Q: The target is a YbaK/aminoacyl-tRNA synthetase-associated domain-containing protein, possibly just one domain of it: MPGNGTYERLISLLDSTATAYELIDHEPEGTTETVSALRGHPVSEAAKCLVLMVKIDRRVTRHVLAVVPGDRRVDLDAIRTLFAARYVGFCDAATAERLARAVPGTVLPFSFDPALELVADPDVVARPCLYFNAARLDRSLAMSGADYARLAEPRVERIAGPRSD

The starting design is a 70-residue minibinder: MDKEILDRIMSIRADYRQEAGSKAEFEQRMADAFNSFSSKEQKELMIEVLDMLKDDKELVKVLIKLYLSQ

Predicted starting complex, target first:
Amino acid sequence: MPGNGTYERLISLLDSTATAYELIDHEPEGTTETVSALRGHPVSEAAKCLVLMVKIDRRVTRHVLAVVPGDRRVDLDAIRTLFAARYVGFCDAATAERLARAVPGTVLPFSFDPALELVADPDVVARPCLYFNAARLDRSLAMSGADYARLAEPRVERIAGPRSD
Amino acid sequence: MDKEILDRIMSIRADYRQEAGSKAEFEQRMADAFNSFSSKEQKELMIEVLDMLKDDKELVKVLIKLYLSQ
């Protein structure tokens, strides 16, 4: 399959900063719960990434990459309040893929597009070890939450909600 | 329009996007919610969705199909 360069961009960033990371090869999987089992860690140690459509008003839309622990939902009302927005929802898959430069299930907790604003929950950056698909369905990456925060420079806000029943 | 109506639709949407639920369950929950609204509420919901949320094309398509099946 043709590459989009996002994986290579991530690896180049980590290598050029001498950041410790591990690569994990697995069968193709993009759902947080299933891929966590394949990688051998609790779902809570996964970085779950969602591209959100944040409607400030009729004319102004912002796009947010929200990162929460894998066992938590994004609290959409917290996002709405944070951005003083009228609505928070989801854009179509094509828009999300373009902004994140990744297909569903492979969205990184990093934004390389200034039009995609990065927000991470404190519980993500606090993880000693954080796992996520590395812009590929068949390869994942582990790194510390502290290194993640230093390199990705997310806005850190309490955006994870309770686990949904 | 009562904001509770749109909030209910958006909650069902968010549950599907954030939970490991089937597409069939999402569509059934959406149909149940939409069909419980009066005709006036359905029209007002469609106007608001098309005005503010038109870029969520999956949501728009599901609701248009339900509206046209009335």

How does it sit on the target?

A: All structures and binding outcomes here are computed, not measured. In binder helix 1, Asp15 and Glu19 form salt bridges with target Arg73, Gln18 hydrogen-bonds to the target backbone, and Arg13 and Arg17 lie against target Phe90. Helix 3 meets target Arg58, Arg86 and Tyr87, while the following loop and helix 4 reach target Asp92.

Q: Is binding lower or higher after the binder mutations Gln18Asn + Glu19Lys?

A: Much lower, the prediction says, than for the starting design, our reference. Binder Gln18 rests against target Leu50, Arg73 and Val74 and bonds to the Val74 backbone. Asparagine may fall short of that bond, while lysine puts a positive charge where Glu19 pairs with target Arg73. The variant has no reliable pose, so both explanations are inferences.

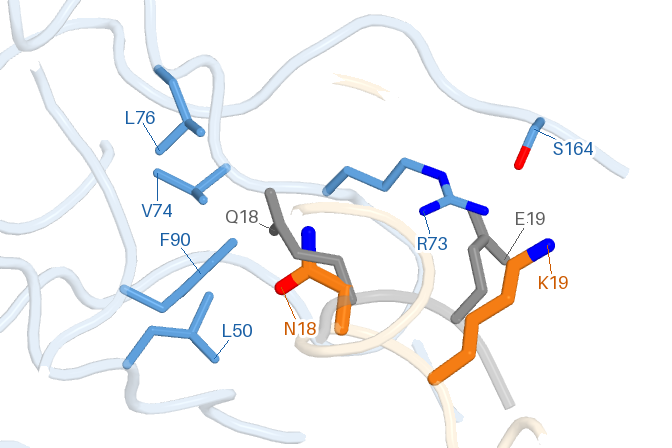
Gln18Asn + Glu19Lys near target Leu50, Arg73 and Val74, with old side chains gray, new ones orange and target residues blue. Here and below, any dashes link polar atoms that lie close in one sampled model; the description keeps to bonds found in a majority of the models.

Q: Suppose Asp55Pro + Asp56Pro were present. Would this be a poorer binder?

A: Yes, a far poorer one is predicted. In the binder's loop, Asp55 shares a backbone hydrogen bond with target Asp92, and Asp56 touches target Phe90. Proline restricts the backbone and lacks an amide hydrogen, so two together may distort this loop.

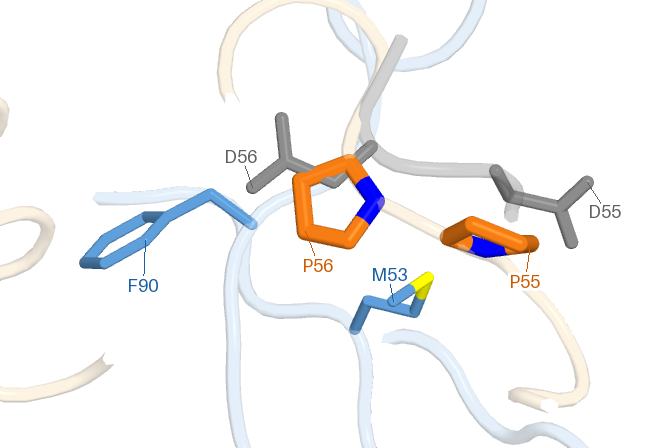
Asp55Pro + Asp56Pro, overlaid on the reference pose, near target Met53 and Phe90.

Q: Is Glu48Tyr + Lys57Arg affinity-enhancing, affinity-reducing or neutral?

A: Affinity-reducing, as modelled. Binder Glu48, on helix 3, forms a salt bridge with target Arg86 and a hydrogen bond with target Tyr87, whereas tyrosine only grazes Tyr87. On helix 4, Arg57 preserves the bridge to target Asp92, and binder Asp55 gains contact with target Met53. Losing the glutamate is the likelier cause.

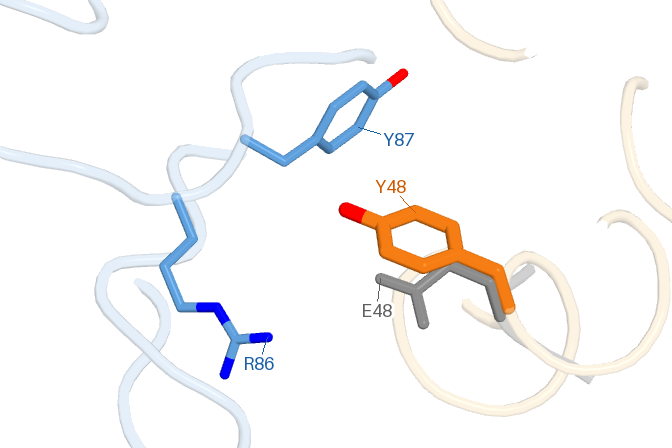
Glu48Tyr beside target Arg86 and Tyr87.

Q: Does binding rise or fall with Lys3Arg + Arg17Phe?

A: Neither; predicted binding is essentially the same, and the reference stays. On helix 1, Phe17 keeps the contact with target Phe90 and adds target Leu50. Binder Lys3 has no steady partner, while Arg3 bonds to the backbone of target Arg86 but approaches the like charge of target Arg80. Gains and costs may cancel.

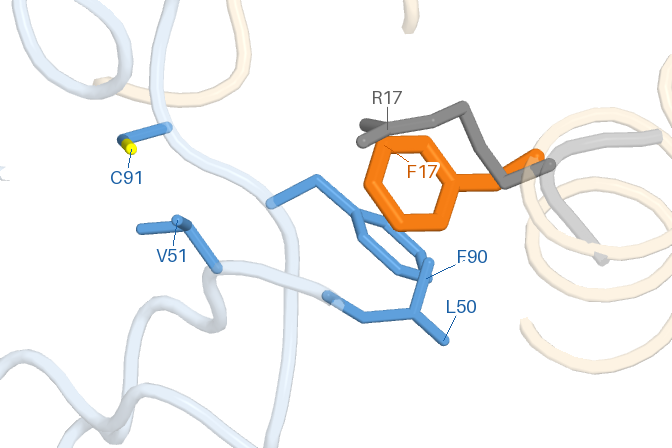
Arg17Phe beside target Leu50 and Phe90.

Q: Would Lys3Arg + Glu19Gln make a poorer binder?

A: Yes, it is predicted to be poorer, with no dependable placement. Glutamine is about the size of binder Glu19 but lacks the charge to pair with target Arg73. Since Lys3Arg also appears in the preceding neutral variant, suspicion falls on Glu19Gln, though neither is tested alone.

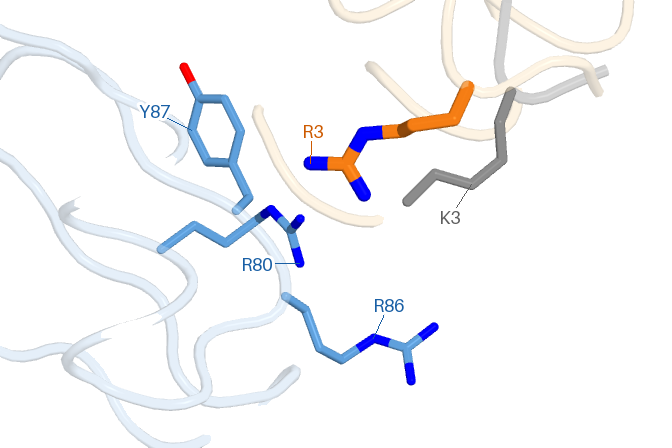
Lys3Arg near target Arg80, Arg86 and Tyr87.

Q: How would you classify Asp56Gly + Lys57Val?

A: Strongly affinity-reducing, by prediction. Glycine removes the loop side chain beside target Phe90 and may loosen the backbone. Valine cannot replace the salt bridge from binder Lys57 to target Asp92. Either loss could matter, but the new contacts are uncertain.

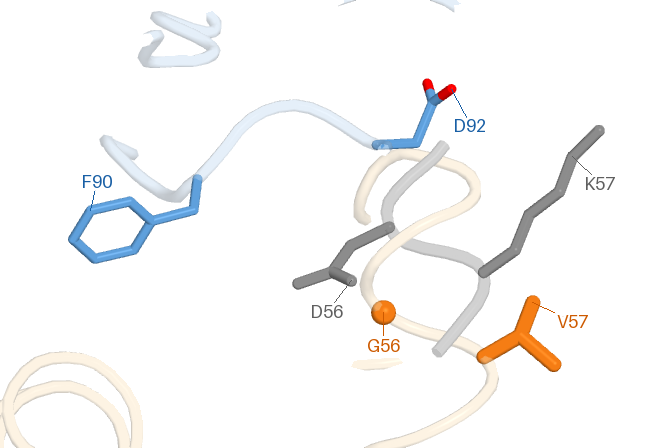
Asp56Gly + Lys57Val beside target Phe90 and Asp92.

Q: Is binding lower or higher after Arg17Gln + Gln18Asp?

A: Computed binding is much lower, and no clear pose emerges. Glutamine offers less surface than binder Arg17 to lay against target Phe90. Aspartate is shorter than binder Gln18, cannot donate a side-chain hydrogen bond and brings charge toward the nonpolar target Leu50 and Val74, probably a poor fit.

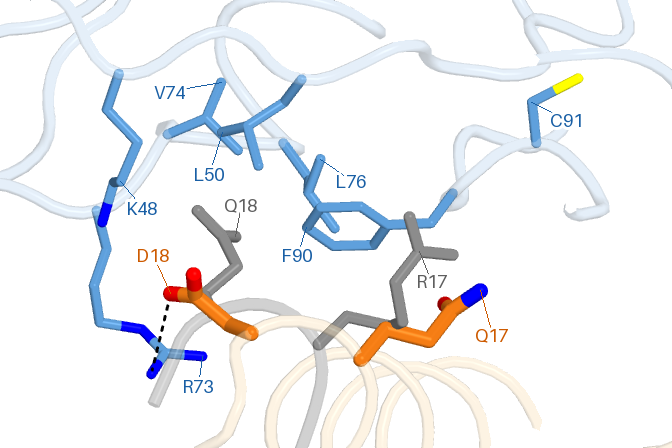
Arg17Gln + Gln18Asp among target Leu50, Arg73, Val74 and Phe90.

Q: Suppose the binder carried Asp15Glu + Asp51Glu. Would it bind less well?

A: Yes, that is the prediction, and it sits differently. Binder Glu15 retains the bridge to target Arg73 and adds contact with target Phe90. On helix 3, however, Glu51 loses the bridge that Asp51 makes to target Arg58. The charges are unchanged, which suggests that side-chain length matters too.

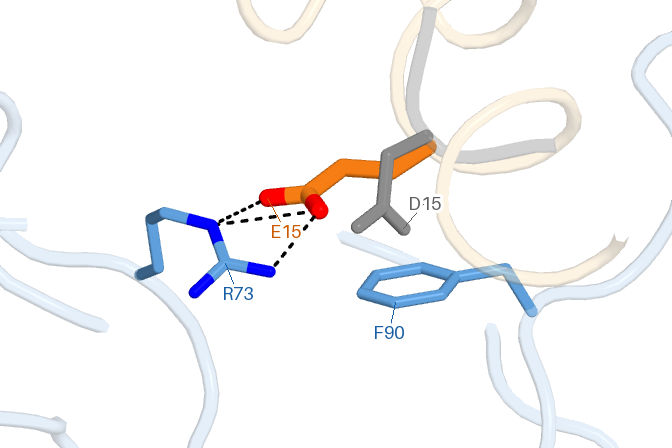
Asp15Glu near target Arg73 and Phe90, with the old binder overlaid on the new pose.

Q: Does Ala14Trp + Leu53Ile enhance affinity, reduce it or leave it alone?

A: It sharply reduces predicted affinity. Binder Ala14, on helix 1, lightly brushes target Arg73, Leu76 and Phe90, where tryptophan may not fit. Isoleucine branches closer to the backbone than Leu53 and could disturb the loop's contact with target Tyr87. Without a trustworthy pose, both ideas remain tentative.

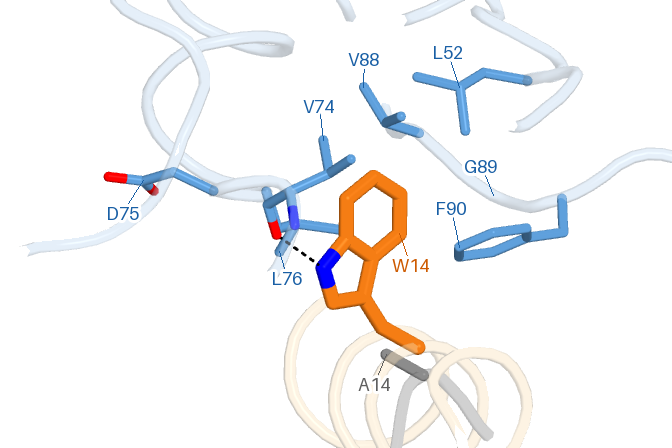
Ala14Trp among target Val74, Leu76 and Phe90.

Q: Is binding lower or higher with Ala14Ser + Met52Tyr?

A: Higher, as predicted by the modelling, so this variant becomes the reference. Binder Ser14 stays small and adds a hydrogen bond to target Arg73. On helix 3, Tyr52 keeps methionine's contacts with target Asp57, Arg58, Arg86 and Tyr87, but not Lys55, and binder Leu53 loses contact with target Tyr87. The new bond, an aromatic ring suited to neighbouring arginines, or both may explain the gain.

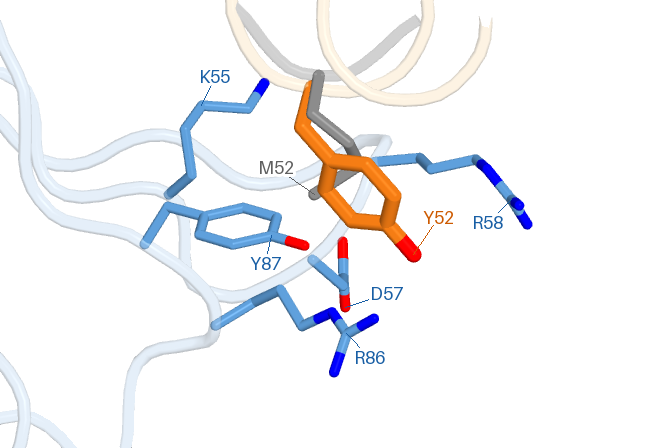
Met52Tyr among target Lys55, Asp57, Arg58, Arg86 and Tyr87.

Q: Would adding Glu19Gln + Glu48Trp make that reference a poorer binder?

A: Yes, it is expected to be far poorer, and its placement is unclear. The mutations remove the acids that pair with target Arg73 and Arg86, plausibly weakening the hold of helices 1 and 3 at once. Tryptophan may also crowd target Tyr87.

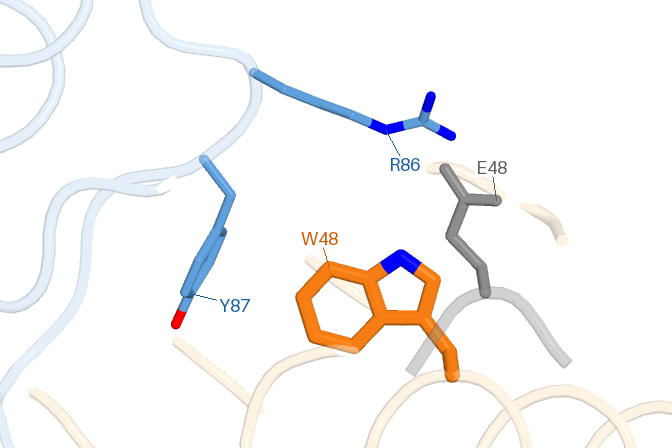
Glu48Trp beside target Arg86 and Tyr87.

Q: Which class does Arg13Gln + Glu19Asp fall into?

A: Affinity-reducing, in the prediction. Binder Gln13 still meets target Phe90, and Asp19 still bridges to target Arg73, though without glutamate's packing. Elsewhere, binder Gln18, Tyr52 and Leu53 gain interactions, but binder Asp55 loses its backbone bond to target Asp92, and binder Asp56 and Lys57 lose packing against target Phe90 and Asp92, respectively. Shorter side chains on helix 1 may shift the binder at the loop's expense.

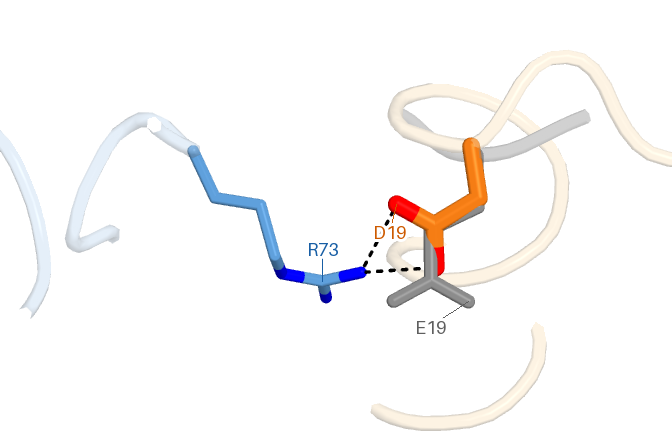
Glu19Asp beside target Arg73.

Q: Does binding go up or down after Gln18Asn + Lys57Asp?

A: Predicted binding goes far down, leaving no convincing pose. Shortening binder Gln18 again risks its bond to the backbone of target Val74. Aspartate at binder position 57 probably turns attraction to target Asp92 into repulsion.

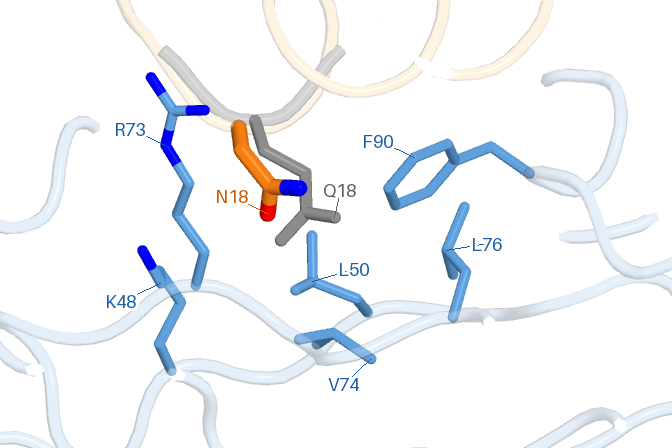
Gln18Asn near target Leu50, Arg73 and Val74.

Q: Suppose Asp15Leu + Asp55Ile were present. Would binding suffer?

A: Yes, severely, according to the prediction. Leucine cannot replace the bridge from binder Asp15 to target Arg73. Binder Asp55 bonds to target Asp92 through its backbone, but isoleucine could favor another loop shape. The variant's position is too uncertain to confirm this.

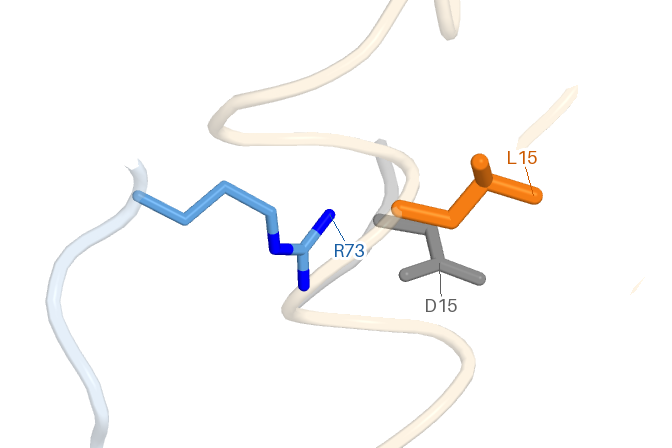
Asp15Leu, overlaid on the reference pose, beside target Arg73.

Q: Is Leu6Met + Ala20Gln affinity-enhancing, affinity-reducing or neutral?

A: Affinity-enhancing, as computed, and both mutations join the reference. On helix 1, Met6 lies against target Tyr87 as leucine does, and binder Leu53 regains contact with that ring. In the loop after helix 1, Gln20 skims target Thr31 and Thr32, where alanine has no steady contact. Flexible methionine may improve the fit, but these small changes do not clearly explain the gain.

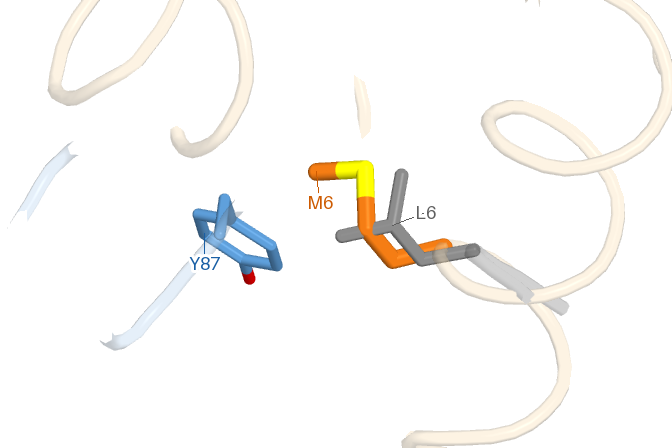
Leu6Met beside target Tyr87.

Q: Is binding lower or higher after Met6Ser + Glu48Lys?

A: Much lower, by prediction. Binder Ser6 hardly reaches target Tyr87, and binder Leu53 loses it. Binder Lys48 still touches and hydrogen-bonds to that tyrosine but cannot form the bridge to target Arg86. New contacts from binder Met10 to target Phe90 and binder Asp55 to target Met53 apparently fail to compensate.

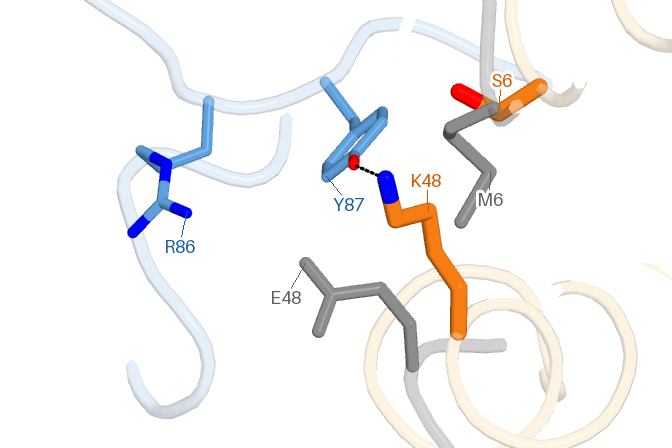
Met6Ser + Glu48Lys beside target Arg86 and Tyr87.

Q: Which design is best overall?

A: The one carrying Leu6Met + Ala14Ser + Ala20Gln + Met52Tyr, predicted to bind far better than the start: MDKEIMDRIMSIRSDYRQEQGSKAEFEQRMADAFNSFSSKEQKELMIEVLDYLKDDKELVKVLIKLYLSQ

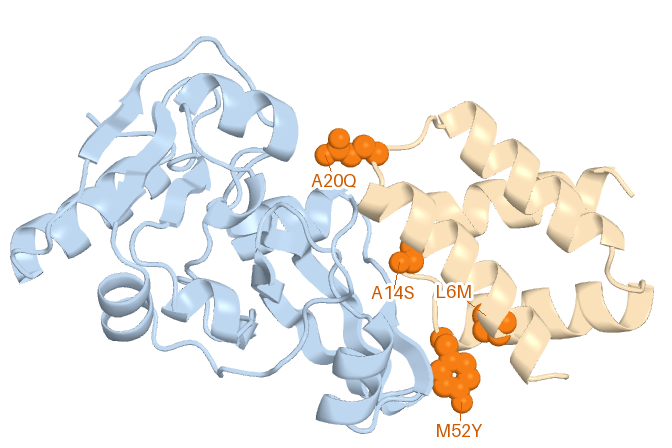
The final complex, with the target pale blue, the binder pale orange and side chains that differ from the start as orange spheres.

Q: What does this target want from a binder?

A: The predictions favor matched charges: binder Asp15 and Glu19 facing target Arg73, binder Glu48 facing target Arg86, binder Asp51 facing target Arg58, and binder Lys57 facing target Asp92. They favor glutamine at binder position 18 to reach the backbone of target Val74, and a small residue such as serine at 14. The best design also gathers binder Met6, Tyr52 and Leu53 around target Tyr87, and lays the long side chains of binder Arg13 and Arg17 against target Phe90.

Because the mutations come in pairs, individual preferences are inferred. With that caution, the predictions argue against removing or reversing the paired charges, or assuming that aspartate and glutamate are interchangeable. They also disfavor a binder with a shorter residue at 18, a bulky one at 14, a tiny one at 6, or proline or glycine in the loop at 55 and 56.